# Fitting an antibody to the helices of a Coat F domain

A helical surface that mixes leucines and isoleucines with acids and amides poses a chemical problem: a binder must cover the hydrocarbon without leaving polar groups cut off from both water and a partner. Here an antibody Fv faced such a site on a Coat F domain-containing protein from Paenibacillaceae.

Target: MNHPKKGMNAMQSTQMQPLSSKELDYISDSISNEEMLIKQYAATAGVTQNQAVRQICEQHIQNHNHHMEILIQLLQQHQQYAPSQPQ

Starting design: VH: EVQLLESGGGLVQPGGSLRLSCAASGFTVGSLKMSWVRQAPGKGLEWVSSISIFGSKKYYADSVKGRFTISRDNSKNTLYLQMNSLRAEDTAVYYCARFPILSKSGLWGEGVWGQGTTVTVSS VL: QAVLTQPASLSASPGASASLTCTLRSGINVLDNLIYWYQQKPGSPPQYLLRYLIDSFKQQGSGVPSRFSGSKDASANAGILLISGLQSEDEADYYCMIDDSNRYVFGGGTKLTVL

Backbone model:
């Protein structure tokens, strides 16, 4: 998807169109990437002796957690409008 | 109130098939990663299978790969485990579970387990 | 080699503390893994206790007393479940779990006896 923030800005305005398989895969992959980054920053925060580095890592963890929660909310909005069928 | 309820367990002969169901309430089964975990009598917990958030990605333990199939029906808010070519070592209580995801808010973070359904594979 | 290793049993007295370990095998770093902990009493399904990544990124399960806490011992490559102020109802099996590349792995479990 080449357009900015499709689901983020329109979550409560109008009936959303269903996401394609490809869009669902991109969102799922993005959630996985956020999880990976949180884990990597946590490992750095756990070993560093530098308070400034620890604070930066913890700020990144919070930012990525926020991004991940938004992506999950987008998937939940898709479930509300998705056609019914086995997966 | 978030709940999971398994059904479909029973006695089956080796080589047989069984389909387990897990009915969810209080959340949408397709919006979170869902798992099956089993416990043989007197043994520990063993992860069996998971299905990804809204995706078609499915994961299986090596012990069941090729024999078991995880799926879900979002219209019924239900998770399934199709078990084929059953063996004696598949005898266990089978739990449906929603594991906590990596999120600080707790909105998706609570682990939820069903009560389990018993599968006995015996001649 | 088991991915997660837990001692089979542990005993402690009421009012004392128990420290339950979950050691990850070589090649899997405890520091970049979220460690999940579950309690199971006889005849019941497991119950989620808590998960721990670092002190600023952890979660207590709903209704789980604060005397249950998680931590890590990086030098031992281990997750730790600490139960302080042990009560008789804490007698149970305890399992750790991780998500190892989209495959969940449980430890073998520790039977905690409160004498």
């Amino acid at each position: 998807m080449n357009h900015p923030k499709k689901g983020m800005n329109a979550m409560q305005s109008t009936q959303m169109q269903p996401l394609s398989s490809k869009e669902l895969d991109y969102i799922s992959d993005s959630i996985s990437n956020e999880e990976m980054l949180i884990k990597q920053y946590a490992a750095t925060a756990g070993v560093t002796q530098n308070q400034a580095v620890r604070q930066i890592c913890e700020q990144h963890i919070q930012n990525h957690n926020h991004h991940m929660e938004i992506l999950i909310q987008l998937l939940q909005q898709h479930q509300q409008y998705a056609p019914s069928q086995p997966q | 109130e978030v709940q999971l309820l398994e059904s479909g367990g029973g006695l089956v002969q080796p080589g047989g098939s069984l389909r387990l169901s897990c009915a969810a309430s209080g959340f949408t089964v397709g919006s979170l990663k869902m798992s099956w975990v089993r416990q043989a009598p007197g043994k520990g917990l063993e992860w069996v299978s998971s299905i990804s958030i809204f995706g078609s990605k499915k994961y299986y333990a090596d012990s069941v790969k090729g024999r078991f199939t995880i799926s879900r029906d979002n219209s019924k808010n239900t998770l399934y485990l199709q078990m084929n070519s059953l063996r004696a070592e598949d005898t266990a209580v089978y739990y449906c579970a929603r594991f906590p995801i990596l999120s600080k808010s707790g909105l998706w973070g609570e682990g939820v387990w069903g009560q389990g359904t018993t599968v006995t594979v015996s001649s | 080699q088991a991915v997660l290793t837990q001692p089979a049993s542990l005993s402690a007295s009421p009012g004392a503390s128990a420290s339950l370990t979950c050691t990850l095998r070589s090649g899997i770093n405890v520091l970049d893994n979220l460690i999940y902990w579950y309690q199971q009493k006889p005849g019941s399904p497991p119950q989620y206790l808590l998960r721990y990544l670092i002190d600023s990124f952890k979660q207590q399960g709903s209704g789980v007393p604060s005397r249950f806490s998680g931590s890590k011992d990086a030098s031992a490559n281990a997750g730790i479940l600490l139960i302080s102020g042990l009560q008789s109802e804490d007698e149970a099996d305890y399992y750790c779990m991780i998500d190892d590349s989209n495959r969940y792995v449980f430890g073998g479990g520790t039977k905690l006896t409160v004498l």

All structures were modeled, and every verdict on binding was predicted from those models rather than measured. Numbering is sequential along each chain. Binder residues are marked VH or VL, and unmarked residues belong to the target. Each mutant was compared with its parent, the best design up to that point.

## K to L at VH position 104

VH K104 made a backbone hydrogen bond to N65. With leucine, predicted binding stayed about the same, and the parent was kept. The bond survived, as is reasonable for one that needs no side chain.

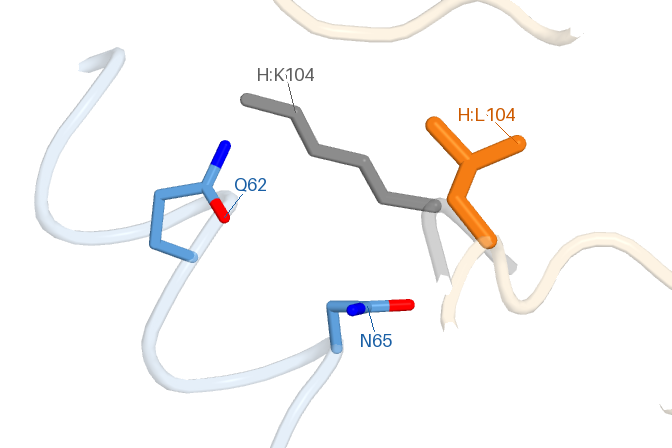
K to L at VH position 104 near Q62 and N65, with the old side chain gray, the new one orange and target residues blue. Only one of the repeated predictions is pictured each time, with dashes for its possible hydrogen bonds; some don't hold up in repeat predictions, and the text doesn't count them.

## K to L at VH position 104 and L to S at VL position 53

The same substitution, at the residue bonded to N65, was paired with serine in place of VL L53, which rested against A42. The pair was predicted to weaken binding and was dropped. Serine only grazed A42, and the N65 bond disappeared. Since VH L104 alone had been neutral, lost hydrophobic packing at VL position 53 was the likelier cause.

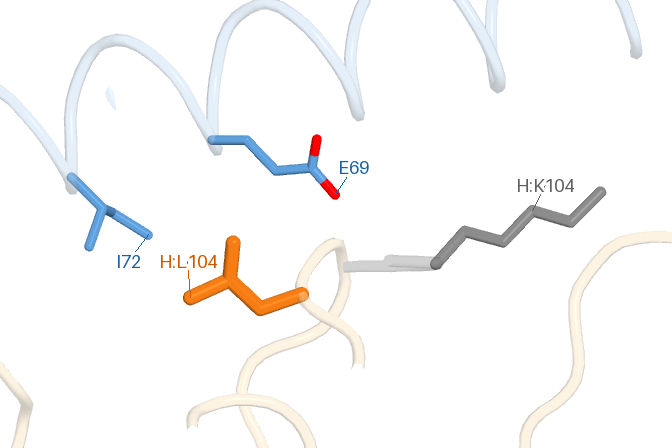
K to L at VH position 104 near E69 and I72, with the old binder superimposed on the new pose.

## T to Q at VH position 28 and W to I at VH position 108

VH T28 touched Q79, while VH W108 covered I72, Q73 and Q76. Replacing both left predicted binding level, so the parent stood. Glutamine and isoleucine kept the respective partners, suggesting that this patch did not require a large ring.

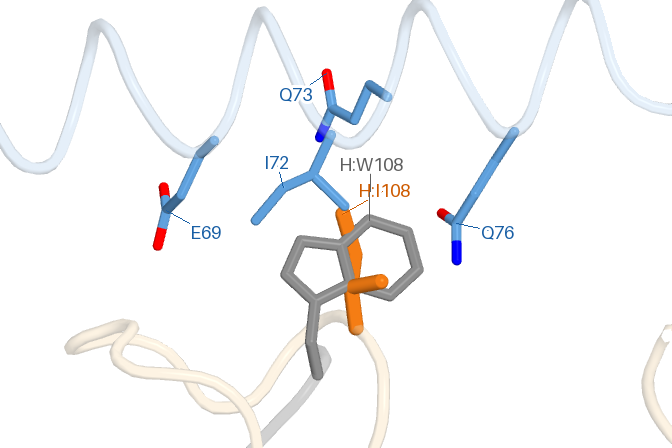
W to I at VH position 108 beside E69, I72, Q73 and Q76.

## F to Y at VL position 57

VL F57, in CDR-L2, lay against I38, I61 and N65. Tyrosine was predicted to strengthen binding, and this mutant became the parent. The ring kept its packing and added a hydrogen bond to N65, while VH F54 gained contact with H78. Tyrosine probably suited the site by offering a nonpolar face to the isoleucines and a hydroxyl to the asparagine.

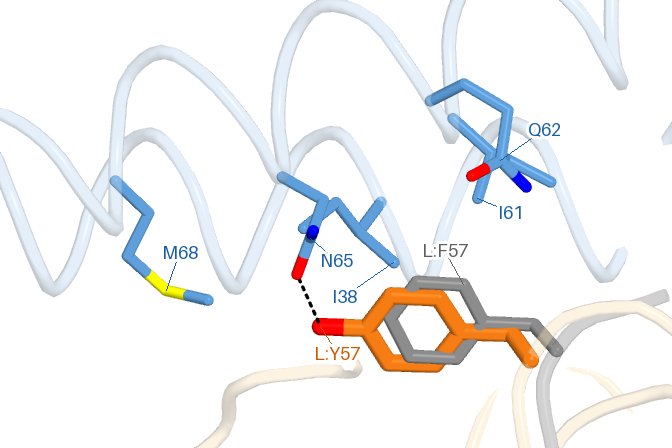
F to Y at VL position 57 among I38, I61 and N65.

## D to P at VL position 32

VL D32, in CDR-L1, leaned on K39 and A43. Proline made little difference to predicted binding and was not retained. It met the same residues, so the carboxylate apparently contributed little despite the nearby lysine.

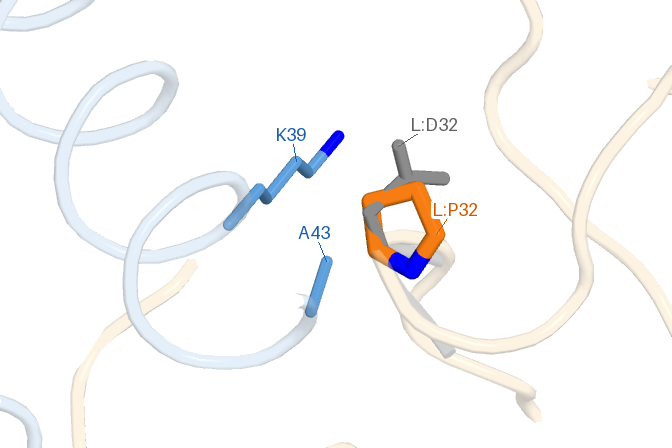
D to P at VL position 32 beside K39 and A43.

## S to T at VL position 56

VL S56 formed a backbone hydrogen bond to Q62. The threonine mutant was predicted to bind much like the parent, which remained. The bond persisted, evidently indifferent to an extra methyl group.

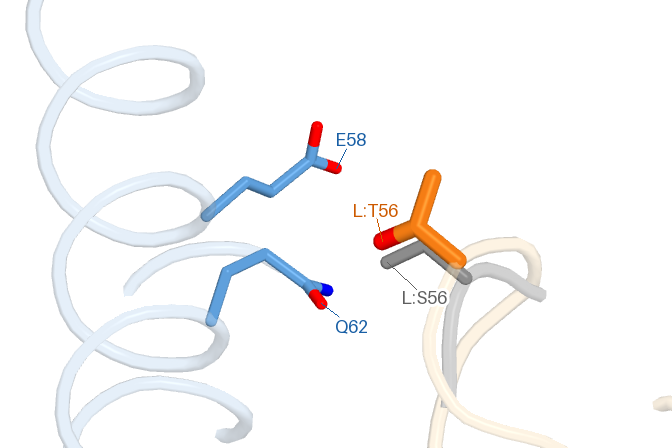
S to T at VL position 56 near E58 and Q62.

## L to Q at VL position 31 and Y to I at VL position 57

VL L31 contacted A43, and VL Y57 spanned I38, I61 and its hydrogen-bond partner N65. These substitutions were predicted to weaken binding greatly and were discarded. No reliable pose emerged, so the new contacts were unknown. Losing both a nonpolar contact and the tyrosine plausibly hurt, but the effects could not be separated.

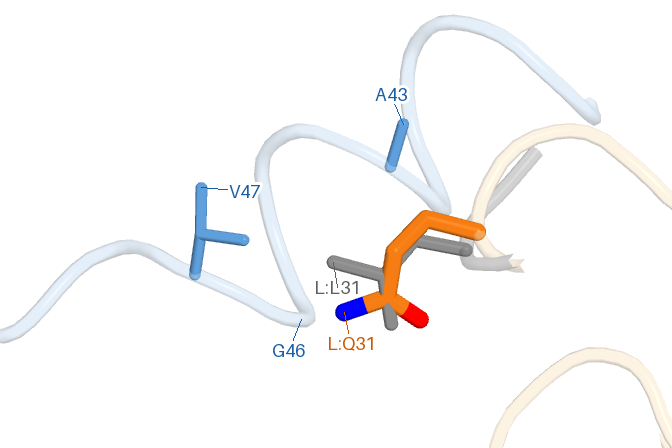
L to Q at VL position 31 with A43, G46 and V47.

## D to G at VL position 32

VL D32, still against K39 and A43, was next reduced to glycine. This was predicted to strengthen binding and was carried forward. Glycine scarcely reached either residue, VL I54 gained contact with E58, and VL L31 and VH F54 lost A43 and H78, respectively. Proline had also removed the charge without benefit, so small size or backbone freedom may have let the loops settle differently.

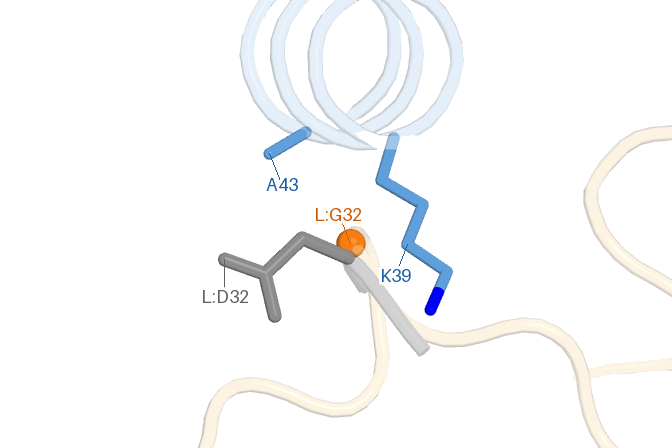
D to G at VL position 32 beside K39 and A43.

## S to F at VH position 31 and L to V at VL position 34

VH S31, in CDR-H1, only brushed Q76 and Q79, and VL L34 had no consistent target contact. Together the substitutions were predicted to strengthen binding, giving a new parent. Phenylalanine settled against L75 and Q79, whereas valine just reached K39. Covering L75 with a ring was a plausible source of the gain, although neither substitution was tested alone.

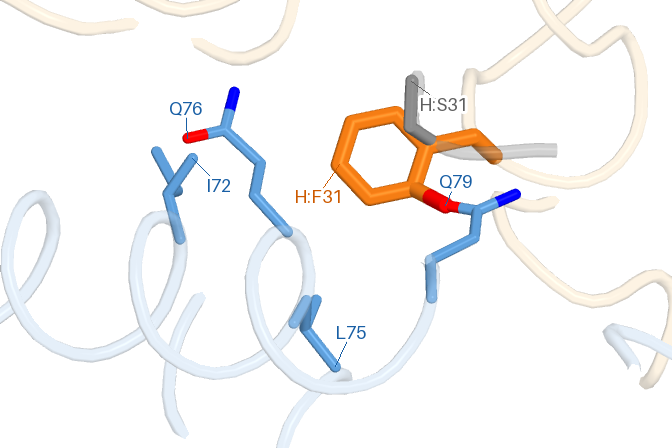
S to F at VH position 31 near I72, L75, Q76 and Q79.

## S to N at VH position 105

VH S105 hydrogen-bonded to E69 through both backbone and side chain. Predicted binding hardly moved with asparagine, and serine stayed. Only the backbone bond remained, implying that the hydroxyl's bond was worth little.

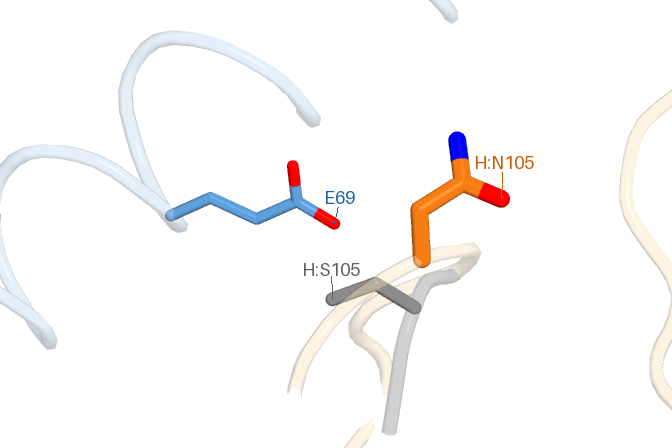
S to N at VH position 105 beside E69.

## L to R at VH position 102 and K to M at VH position 104

In CDR-H3, VH L102 touched E35, and VH K104 hydrogen-bonded to Q62 and, through its backbone, N65. The combination was predicted to weaken binding and was set aside. Arginine gained a salt bridge to E35 and contact with M68, and methionine lay against N65, but the Q62 bond and one from VH S103 to E69 vanished. The salt bridge may not have repaid those losses and the cost of stripping water from its charges.

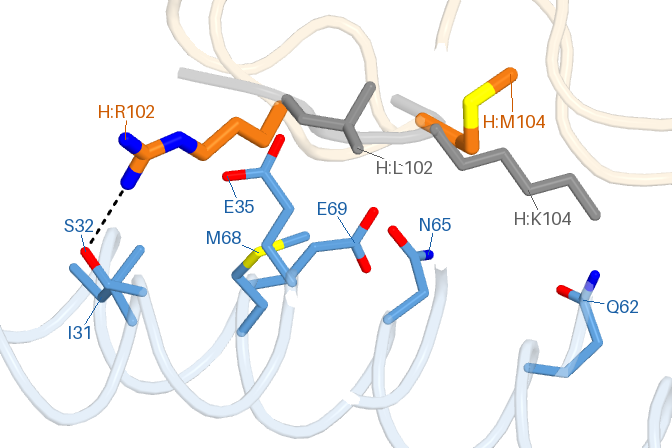
L to R at VH position 102 and K to M at VH position 104 near E35, Q62, N65, M68 and E69.

## S to G at VH position 56

VH S56, in CDR-H2, hydrogen-bonded to D25. Glycine had no clear effect on predicted binding and was not adopted. The contact disappeared, perhaps cheaply because water can satisfy an exposed aspartate.

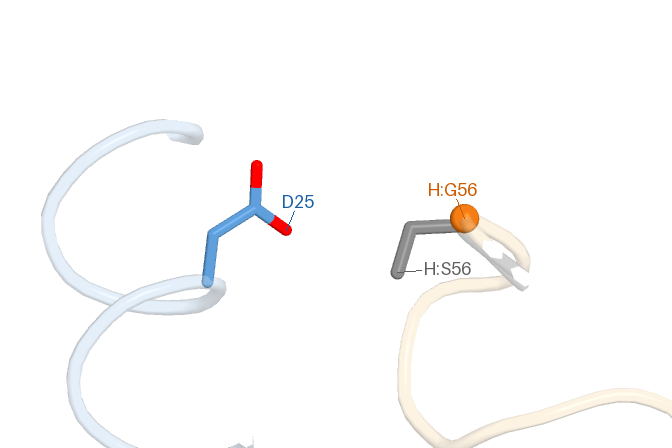
S to G at VH position 56 beside D25.

## G to Y at VL position 32 and Y to I at VL position 57

VL G32 skimmed K39 and A43, while VL Y57 engaged I38, I61 and N65. Changing both was predicted to weaken binding, so the parent was kept. The new tyrosine reached Q40 and A43, but isoleucine held only I61 and made no bond to N65. Both mutants carrying VL I57 thus fared poorly, pointing to the lost aromatic residue, though giving up glycine could also have mattered here.

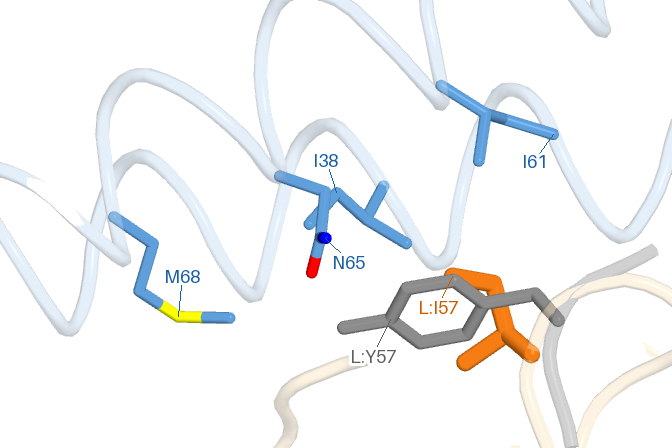
Y to I at VL position 57 among I38, I61, N65 and M68.

## W to E at VH position 108

VH W108 now stretched over I72, L75 and Q76. Glutamate left predicted binding roughly unchanged and was not kept. It touched only I72, suggesting that much of tryptophan's broad contact was dispensable.

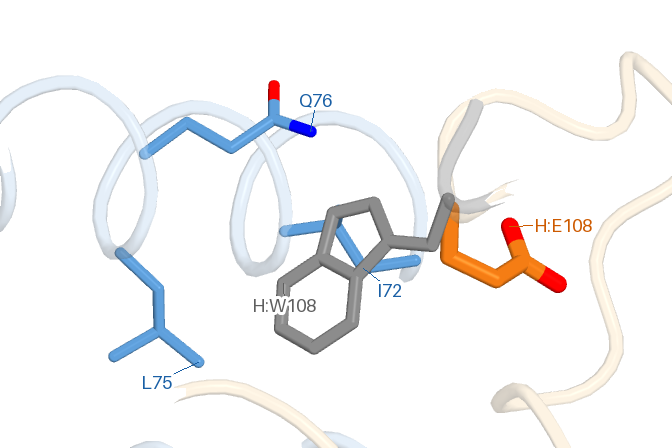
W to E at VH position 108 beside I72, L75 and Q76.

## F to G at VH position 54 and L to P at VH position 107

VH F54 sat against L24 and L75, and VH L107 against E69. This pair was predicted to strengthen binding and entered the parent. Glycine hardly met L24, but VH F31 extended onto L19 and L24, and VH T28 bonded to the Q79 backbone. Proline contacted I72 and Q76. Removing one ring may have made room for another, and proline may have stiffened CDR-H3, but neither effect was isolated.

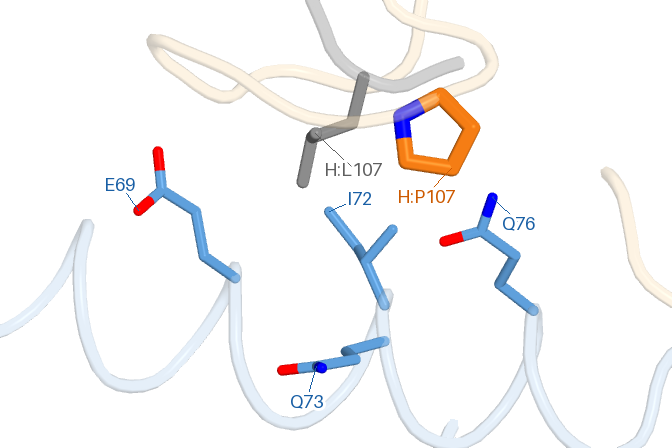
L to P at VH position 107 near E69, I72, Q73 and Q76.

## F to I at VH position 31

VH F31 was now surrounded by L19, L24, L75, H78, Q79, Y81 and A82. Isoleucine gave similar predicted binding, leaving the parent in place. It retained L24, L75, Q79 and A82, so a smaller hydrophobe apparently covered the part that mattered.

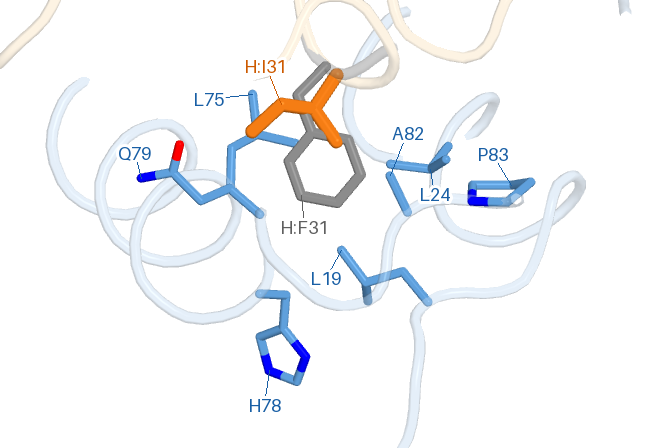
F to I at VH position 31 among L19, L24, L75, Q79 and A82.

## K to R at VH position 57 and D to W at VL position 99

VH K57 formed a salt bridge with D29, while VL D99 made a backbone hydrogen bond to K39 and lay near the like-charged E35. The pair was neutral for predicted binding and was not carried forward. Arginine preserved the bridge, and tryptophan only grazed K39. Relief of repulsion may have offset the lost bond.

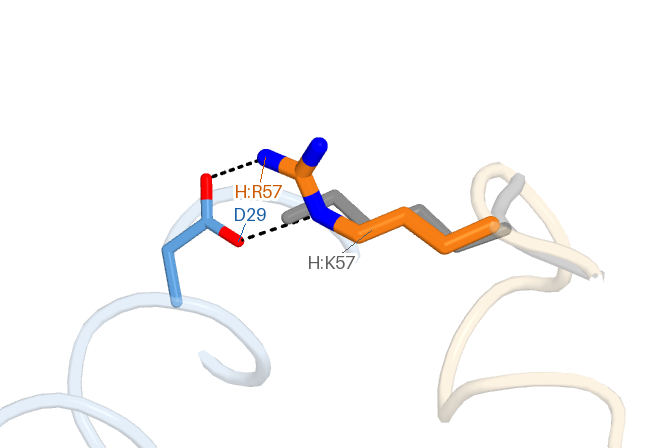
K to R at VH position 57 beside D29.

## W to Y at VH position 108

VH W108 still covered I72, L75 and Q76. Tyrosine was predicted neither to strengthen nor to weaken binding appreciably, and the parent stood. It kept I72 and Q76 and hydrogen-bonded to Q79, while VH T28 and VH N74 lost bonds to the target's backbone. Every residue tried here reached I72, which may have been enough.

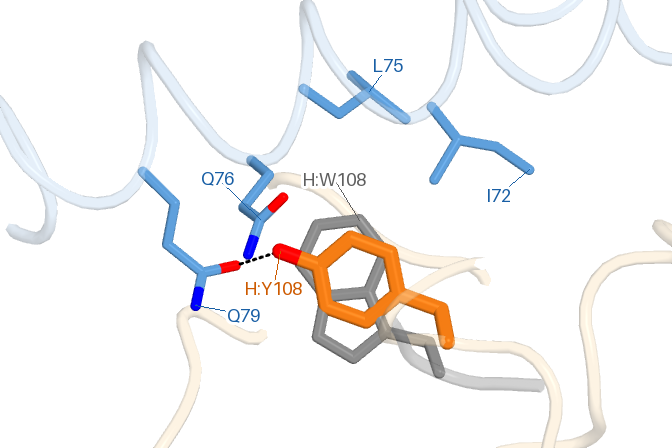
W to Y at VH position 108 near I72, L75, Q76 and Q79.

## The best design and what the target favored

The best design carried S to F at position 31, F to G at position 54 and L to P at position 107 in VH, with D to G at position 32, L to V at position 34 and F to Y at position 57 in VL. Its interface was modeled with confidence, and it was predicted to bind far more strongly than the start.

Final design: VH: EVQLLESGGGLVQPGGSLRLSCAASGFTVGFLKMSWVRQAPGKGLEWVSSISIGGSKKYYADSVKGRFTISRDNSKNTLYLQMNSLRAEDTAVYYCARFPILSKSGPWGEGVWGQGTTVTVSS VL: QAVLTQPASLSASPGASASLTCTLRSGINVLGNVIYWYQQKPGSPPQYLLRYLIDSYKQQGSGVPSRFSGSKDASANAGILLISGLQSEDEADYYCMIDDSNRYVFGGGTKLTVL

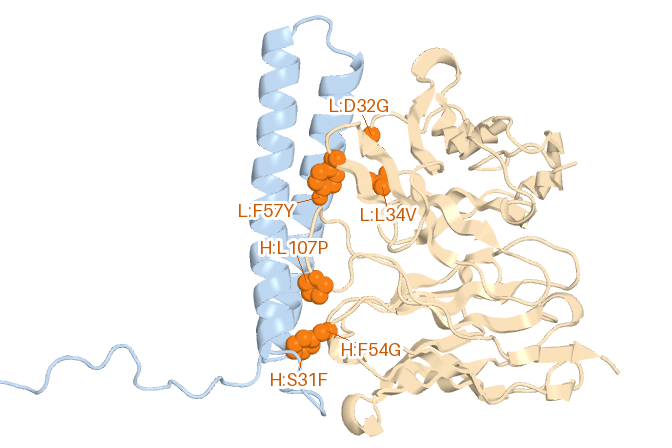
The final complex, with the target pale blue, the binder pale orange and side chains that differ from the start as orange spheres.

The predictions favored covering two nonpolar patches: tyrosine at VL position 57 over I38 and I61, with a hydrogen bond to N65, and phenylalanine or isoleucine at VH position 31 against L24 and L75. Around these, they favored leucine at VL position 53, glycine at VL position 32, and the pairing of VH G54 with VH P107.

Backbone bonds from CDR-H3 to N65 and E69 and a positive charge facing D29 accompanied this packing. VH position 108 accepted varied chemistry, and the hydroxyls at VH positions 56 and 105 appeared optional. The predictions argued against serine at VL position 53, combinations that replaced VL Y57 with isoleucine, and exchanging VH L102 and VH K104 together for arginine and methionine, even with a new salt bridge in return.